Changing a nanobody's interface with a Janthinobacterium DUF4911 protein

The target was a DUF4911 domain-containing protein from Janthinobacterium, possibly just one domain of it: MEPLSRLPARQHQVSHHSHARHHQSRLPTFLMHITVDKACLAELRQLVVKTCGSMLSFMRVEAIEHAERMKVWLCVTEPALRLTMDAVMRLLPAAEFGRISERKGA

The starting nanobody, numbered sequentially rather than by an antibody scheme, was: EVQLVESGGGLVQPGGSLTLSCAASGSVSSIDNMAWYRQAPGKKRELVAGIFILGLIVYMDSVKGRFTISRDNAKNSVYLQMNSLRAEDTAVYYCAASDTNHPDWKYWGQGTLVTVSS

Here is the predicted structure of the unmutated complex.
């Protein structure tokens, strides 16, 4: 894999991002990533969508470690950070959180 | 380059307390998030508690109310106060840190063993 850390330009969530035209697009957004085993990806996706709703700008998925693990990058507004972390800690305790960083406002 | 060194592990009876410490050294000004993970034999490593940007603190459900994570930025250290310990808390505890240049927990300590046993 190329050095993919901090490379937001490879986003694949165009449909969610391009149609959002309400308050979330003007608020500061944050990049959060979560690594799960491949078998947990579907559950994580459902959890993120249900938890974040309109607070989610995009979600990207990258296979790592010979496709045994999935790195998921989320771009969300600040309230979604706590909500997502709490839900993942409760429902997917083997998931690993990565760094959280602020992006410039969208 | 950042080095993380854990200390404070040991043998304790159920209901007891321990304080784990993790001291960071090296290029510490770039560290933004710190956490405690643990791994029991035959189990996957799991996040116990994390201290993130914006003052965000999280705990796994089974330790809420019993464990407290804290950070001393002047000492570049993170702590885990563990109270009301249970046999299920037995594990090697690892300190982890991320920096502004890497998306993952890049830095990990060697671990400190906590054994909760009567």
């Amino acid at each position: 894999m190329e050095p993919l850390s901090r490379l937001p330009a490879r986003q694949h969530q165009v449909s969610h991002h391009s149609h959002a035209r309400h308050h979330q697009s003007r608020l500061p957004t944050f990049l959060m990533h979560i690594t799960v085993d491949k078998a947990c990806l579907a559950e994580l996706r459902q959890l993120v969508v249900k938890t974040c709703g309109s607070m989610l700008s995009f979600m990207r998925v990258e296979a790592i470690e010979h496709a045994e693990r999935m790195k998921v990058w989320l771009c969300v507004t600040e309230p979604a950070l706590r909500l997502t972390m709490d839900a993942v800690m409760r429902l997917l305790p083997a998931a690993e959180f990565g760094r959280i960083s602020e992006r410039k406002g969208a | 380059e950042v080095q993380l060194v854990e200390s404070g592990g040991g043998l304790v009876q159920p209901g007891g307390s321990l304080t784990l410490s993790c001291a960071a050294s090296g290029s510490v000004s770039s560290i933004d998030n710190m956490a405690w993970y643990r791994q029991a034999p035959g189990k996957k490593r799991e996040l116990v508690a994390g201290i993130f940007i914006l003052g965000l603190i999280v705990y796994m459900d089974s330790v809420k109310g019993r464990f407290t994570i804290s950070r001393d930025n002047a000492k570049n250290s993170v702590y885990l106060q563990m109270n009301s310990l249970r046999a299920e808390d037995t594990a090697v505890y690892y300190c982890a840190a991320s920096d502004t240049n890497h998306p993952d927990w890049k830095y990990w300590g060697q671990g400190t063993l906590v054994t909760v046993s009567s």

All structures and effects on binding here are a prediction model's presumably reasonable guesses, and none was measured.

The first candidate made the changes N33Q/L54F in the binder. N33, in CDR1, only grazed target R99 and I100, while L54, in CDR2, rested against target F30 and E78. The modelled interaction got stronger, and this design became the baseline. Q33 lay against target R99 and hydrogen-bonded to the I100 backbone, while F54 kept the leucine's partners. Glutamine's extra reach may have helped, though the two changes were not tested separately.

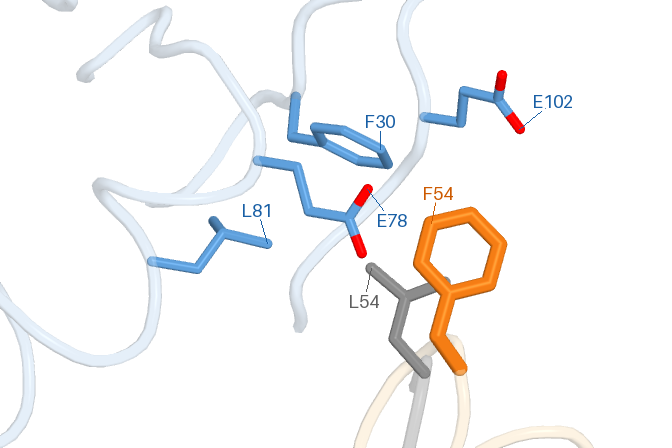
L54F is shown with the old side chain gray, the new one orange, and target F30, E78, L81 and E102 blue. Each close-up shows one of several predicted models, with close polar atoms joined by dashes; the text goes by what most predictions agree on, which may be fewer bonds.

Next came Q33W/F52W, replacing that glutamine and a CDR2 phenylalanine seated against target M85 and I100. The predicted interaction became far weaker. The binder could not be placed with confidence, leaving no contacts to interpret, but two tryptophans may simply have been too bulky.

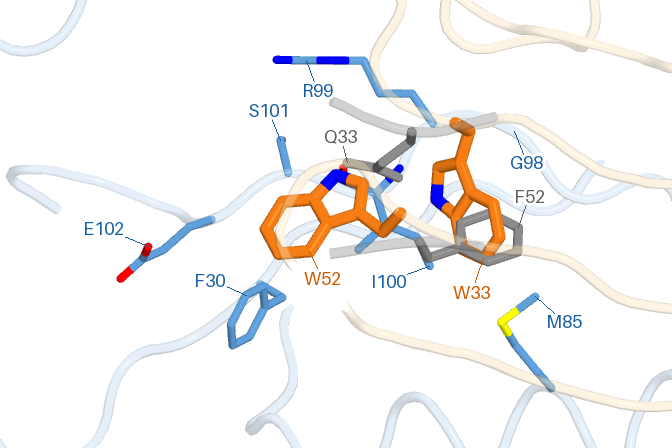
F52W and Q33W are shown near target M85, G98, R99 and I100.

F54R/S98T changed the phenylalanine beside target F30 and E78 and a CDR3 serine touching target R99. This strengthened the modelled interaction, and both changes were carried forward. R54 kept its neighbours and added a salt bridge to target E102, while T98 stayed against target R99. Arginine plausibly suited this spot because its long stem can cover an aromatic ring while its charged tip reaches an acid.

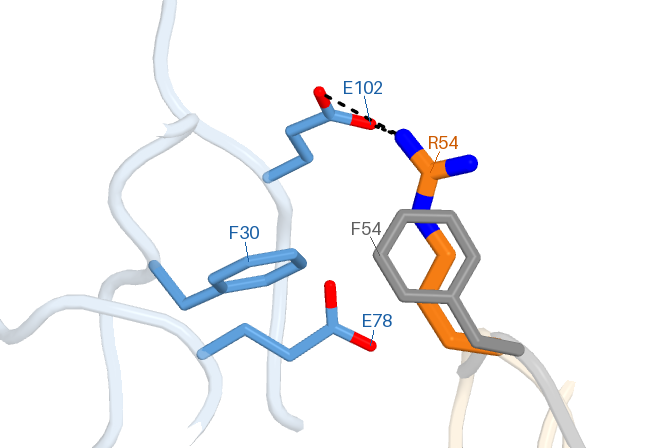
F54R is shown with target F30, E78 and E102.

In CDR3, H102T/D104M replaced a histidine that brushed target R99 and an aspartate that hydrogen-bonded to target H33 and formed a salt bridge with target K71. The computed interaction weakened. T102 remained peripheral, and M104 only skimmed target G98 and R99, although binder P103 now leaned on target H33. Losing the aspartate's polar contacts with little in return may have contributed.

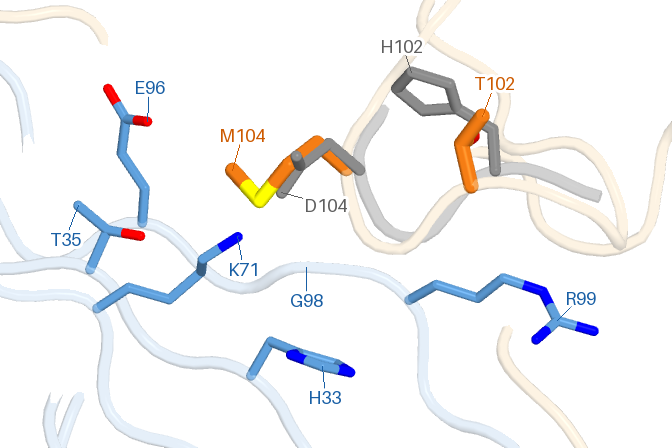
D104M and H102T appear near target H33, K71, G98 and R99.

D32Q/D104E altered the same aspartate along with D32 in CDR1, which lay against target R99 and paired with its charge. Again the modelled interaction was weaker. E104 kept the salt bridge to target K71 but not the hydrogen bond to H33, and Q32 hardly reached target R99 or I100. Removing a negative charge beside the arginine was one likely cost.

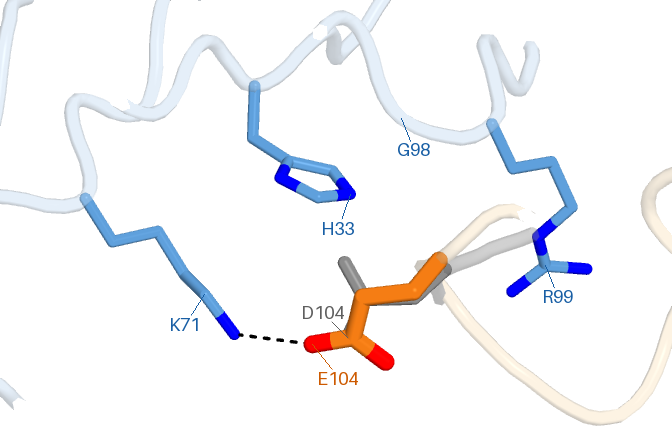
D104E is shown with target H33, K71, G98 and R99.

F52H/P103Q replaced the ring against target M85 and I100 and a CDR3 proline whose backbone hydrogen-bonded to target H33 and R99. The predicted interaction weakened sharply. H52 kept the same neighbours, and Q103 retained the backbone bonds and reached target W73, though binder D32 lost its packing against target R99. These contacts did not explain so large a drop; perhaps histidine was too polar for the hydrophobic patch.

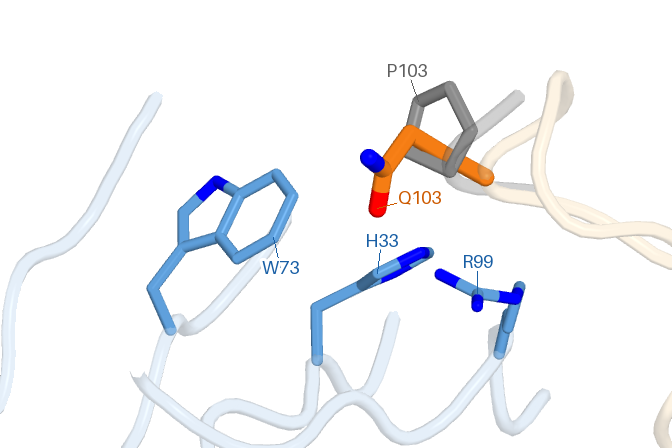
P103Q is shown beside target H33, W73 and R99.

In CDR2, L56F/I57Q changed a leucine resting on target L81 and R82 and an isoleucine whose backbone bonded to that arginine. The result was a weaker modelled interaction. F56 additionally touched target M85 and Q57 kept the backbone bond, but binder R54 no longer lay against target E78. The larger ring may have nudged the loop out of position despite touching more of the helix.

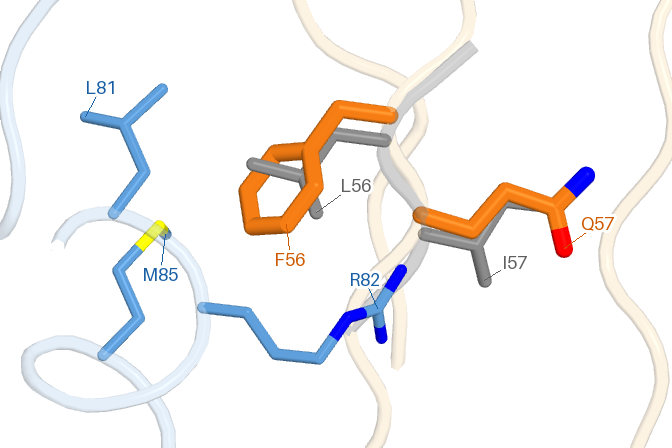
L56F and I57Q appear with target L81, R82 and M85.

D32Q/I53V removed the charge paired with target R99 and shortened a CDR2 isoleucine nestled against target F30, I100 and S101. The computed interaction lost strength. Q32 only brushed target R99, binder Q33 stopped packing there, and V53 no longer reached target S101. Both candidates containing D32Q had now fared worse, suggesting that the salt bridge mattered, although neither isolated it.

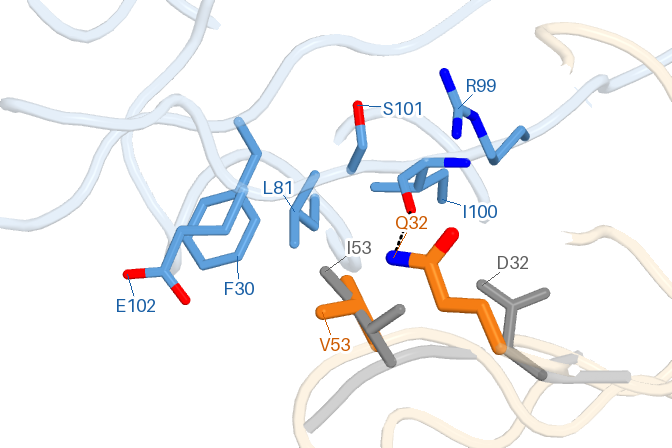
I53V and D32Q are shown near target F30, R99, I100 and S101.

P103W/D104N replaced the proline bonded to target H33 and R99 and the aspartate that engaged target H33 and K71. The modelled interaction was about unchanged, so the baseline stayed. W103 lay against target H33 and kept the backbone bond to R99, while N104 made no lasting contact. The aspartate thus appeared dispensable here, possibly because the tryptophan compensated.

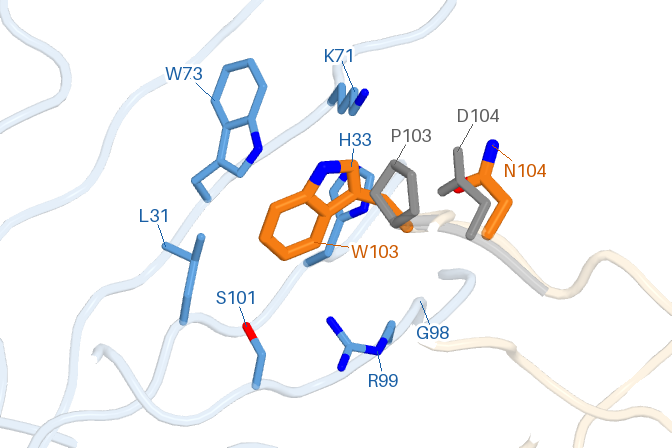
P103W and D104N appear near target H33, K71, W73 and R99.

Elsewhere in CDR3, T100R/K106L changed a threonine that grazed target R99 and a lysine with no stable target contact. The prediction showed little difference, and neither change was kept. R100 also only grazed the target and L106 found no partner, so both probably sat too far out to matter much.

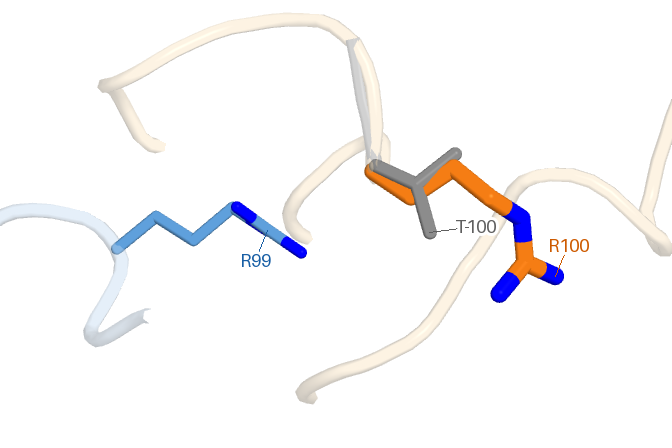
T100R is shown with target R99.

Q33L/I53D exchanged the glutamine bonded to the target I100 backbone and the isoleucine against target F30, I100 and S101. A much weaker modelled interaction followed. L33 still touched target R99, but its side chain could not hydrogen-bond. D53 touched target S101 and bonded to the E102 backbone, giving up F30 and I100. Each change probably put the wrong chemistry in its site, one removing a polar bond and the other hydrophobic cover.

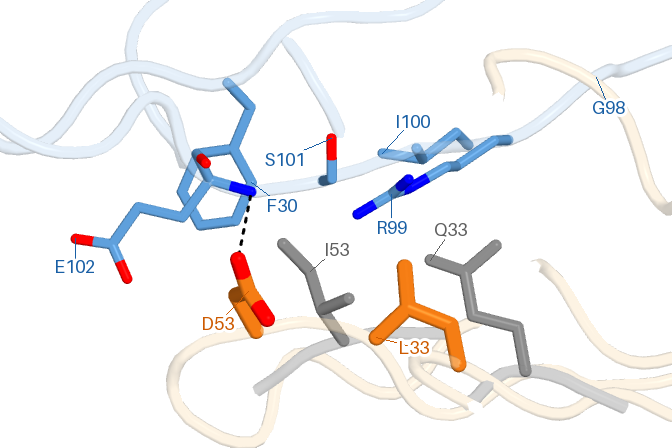
I53D and Q33L are shown with target F30 and G98 through E102.

I57Y/P103Q changed two residues that bonded through their backbones, the first to target R82 and the second to target H33 and R99. The predicted interaction held roughly steady, and the baseline was retained. Those bonds survived, as backbone bonds often can, and Q103 again reached target W73. That P103Q was tolerated here pointed to F52H as the likelier cause of their earlier joint loss.

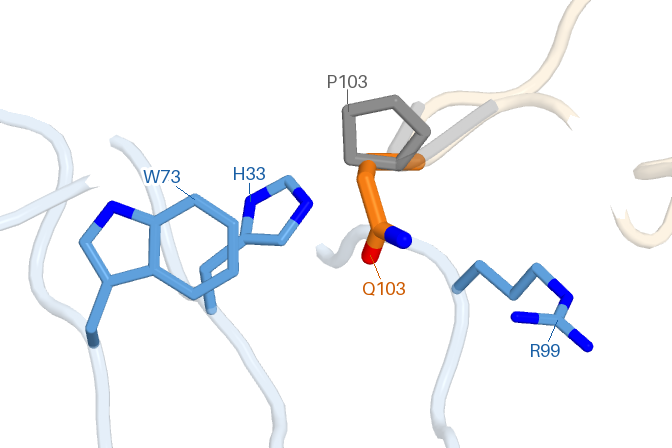
P103Q appears with target H33, W73 and R99.

D99E/T100R altered two CDR3 residues that scarcely touched target R99. The modelled interaction stayed much the same, and the changes were set aside. Both new residues remained at the fringe of that arginine, suggesting that longer side chains found nothing more to hold.

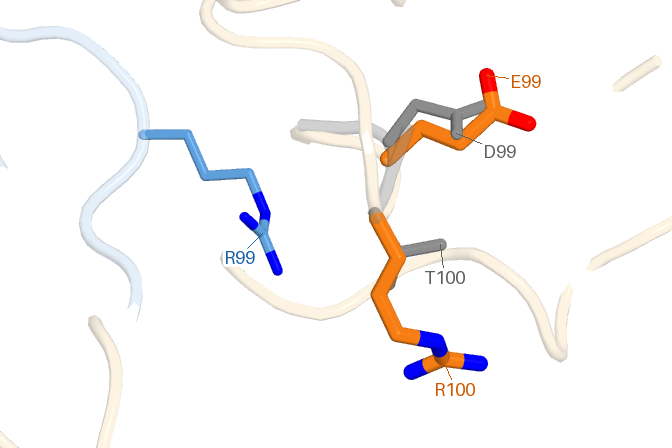
D99E and T100R are shown near target R99.

I53D/T98W replaced the isoleucine on target F30, I100 and S101 and the threonine against target R99. The computed interaction came out weaker. D53 made only glancing contacts. W98 lay along target G98 and R99 and bonded to the F97 backbone, but binder W105 lost its own bond there, and binder P103 lost its bond to the target R99 backbone. The tryptophan seemed to displace existing contacts, while the aspartate again gave up hydrophobic packing.

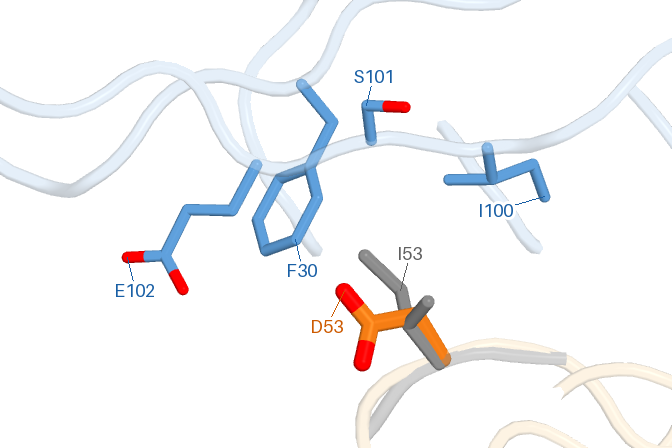
I53D is shown with target F30, I100, S101 and E102.

I53L/L56D changed that isoleucine together with the leucine on target L81 and R82. The modelled interaction fell far below the baseline. L53 still touched target F30 and I100 but missed S101, and D56 lost the helix contacts and sat close to target E78. Repulsion between the two acids, on top of lost packing, was a likely cause, though I53L may have shared the blame.

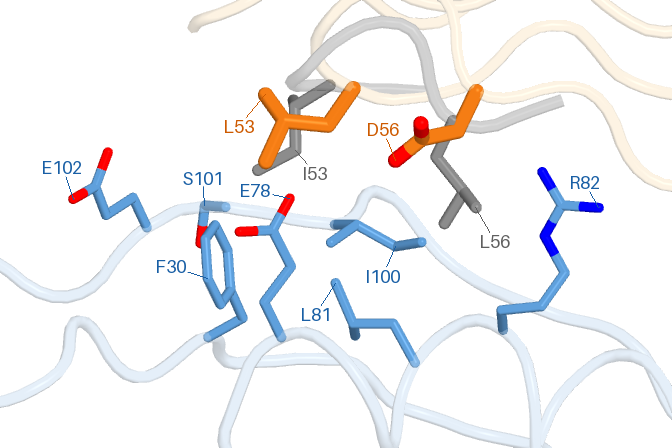
I53L and L56D appear near target F30, E78, L81, R82 and I100.

L56I/P103D revisited the leucine on target L81 and R82 and the proline bonded to target H33 and R99. The predicted interaction grew stronger, and both changes entered the baseline. I56 stayed on target L81, while D103 kept the backbone bonds and added contact with target W73. Binder F52 also reached target F97, and the backbone of binder D99 bonded to target R99. The loops may have settled more closely, but neither change could be credited alone.

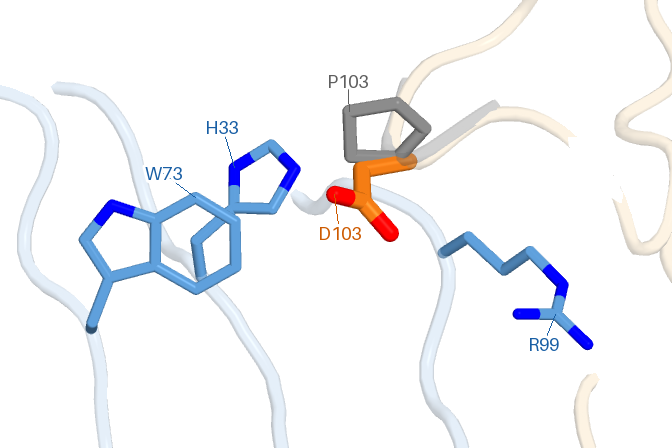
P103D is shown with target H33, W73 and R99.

N101R/K106A changed two CDR3 residues that had no steady contact with the target. The modelled interaction strengthened, and this candidate became the baseline. Neither new residue made a lasting contact either. Elsewhere, binder Q33 gained a bond to the target G98 backbone and binder D104 settled against target H33, while binder D32 lost its packing on target R99. The benefit was presumably indirect, since contacts at the changed positions did not explain it.

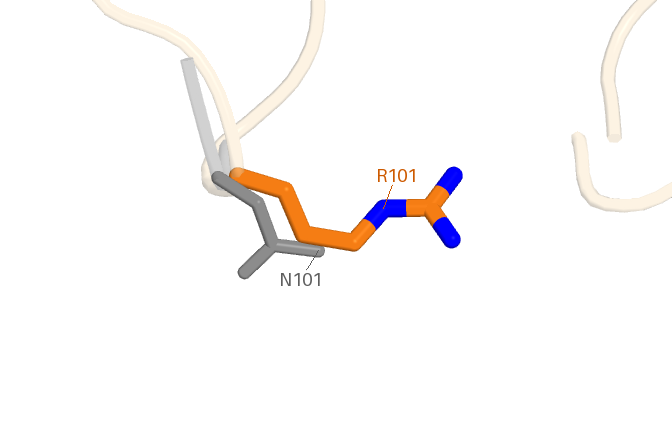
N101R is shown with no target residue near enough to draw.

Q33W/T100L replaced the glutamine now bonded to the backbone of target G98 and I100, and a threonine now resting on target R99. The computed interaction was far weaker, and no reliable binding arrangement emerged. Both candidates containing Q33W had ended this way, suggesting that the large ring did not fit against the target loop.

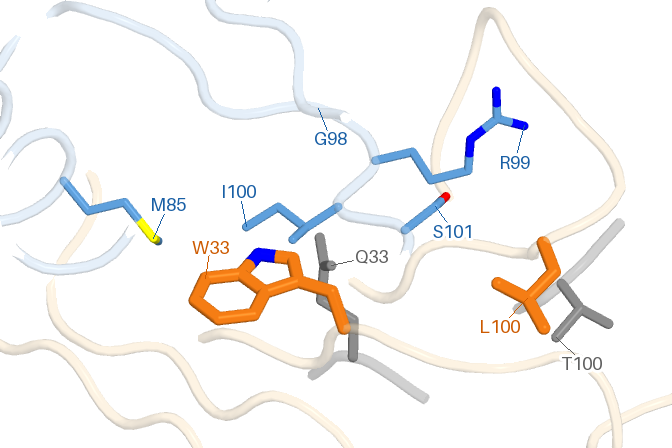
Q33W and T100L appear near target G98, R99, I100 and S101.

The best design overall came from the N101R/K106A candidate and carried N33Q/L54R/L56I/S98T/N101R/P103D/K106A relative to the start. Its interface was confidently predicted, and its modelled interaction was far stronger than the starting nanobody's. Its sequence was: EVQLVESGGGLVQPGGSLTLSCAASGSVSSIDQMAWYRQAPGKKRELVAGIFIRGIIVYMDSVKGRFTISRDNAKNSVYLQMNSLRAEDTAVYYCAATDTRHDDWAYWGQGTLVTVSS

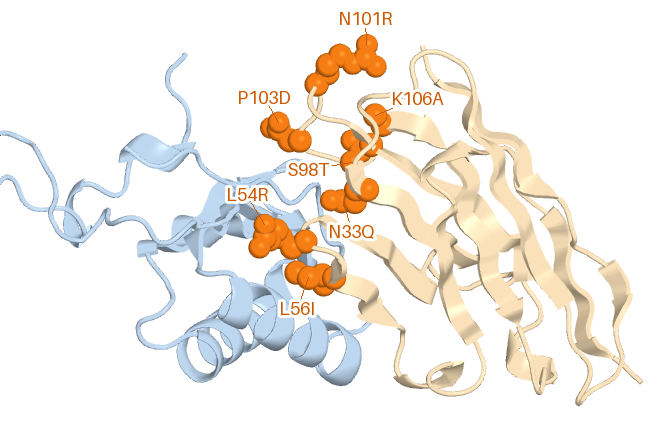
The final complex is shown with the target pale blue, the binder pale orange, and side chains that differ from the start as orange spheres.

Taken together, the predictions favored a binder that held the target loop from F97 to E102 with polar bonds and covered the neighbouring surface with modest hydrophobic side chains. On the polar side, that meant an acid at binder position 32 for target R99 and a glutamine at 33 for the loop's backbone. In CDR3, it meant a small residue such as threonine at 98, with the hydrogen bonds from D99, D103 and W105 left intact.

On the hydrophobic side, the predictions favored phenylalanine at binder position 52 against target M85, F97 and I100, isoleucine at 53 against target F30 and I100, and a branched aliphatic residue at 56 against target L81. Binder L47 and V58 also covered target M89 but were never varied. Arginine suited position 54, within reach of target E78 and E102, while binder positions 100, 103 and 106 accepted quite different side chains.

The predictions disfavored tryptophan or leucine at binder position 33, replacing F52, neutralizing D32, and placing an acid at 53 or 56. Because every candidate combined two changes, these preferences remain inferences, firmest where the same change fared similarly with different partners.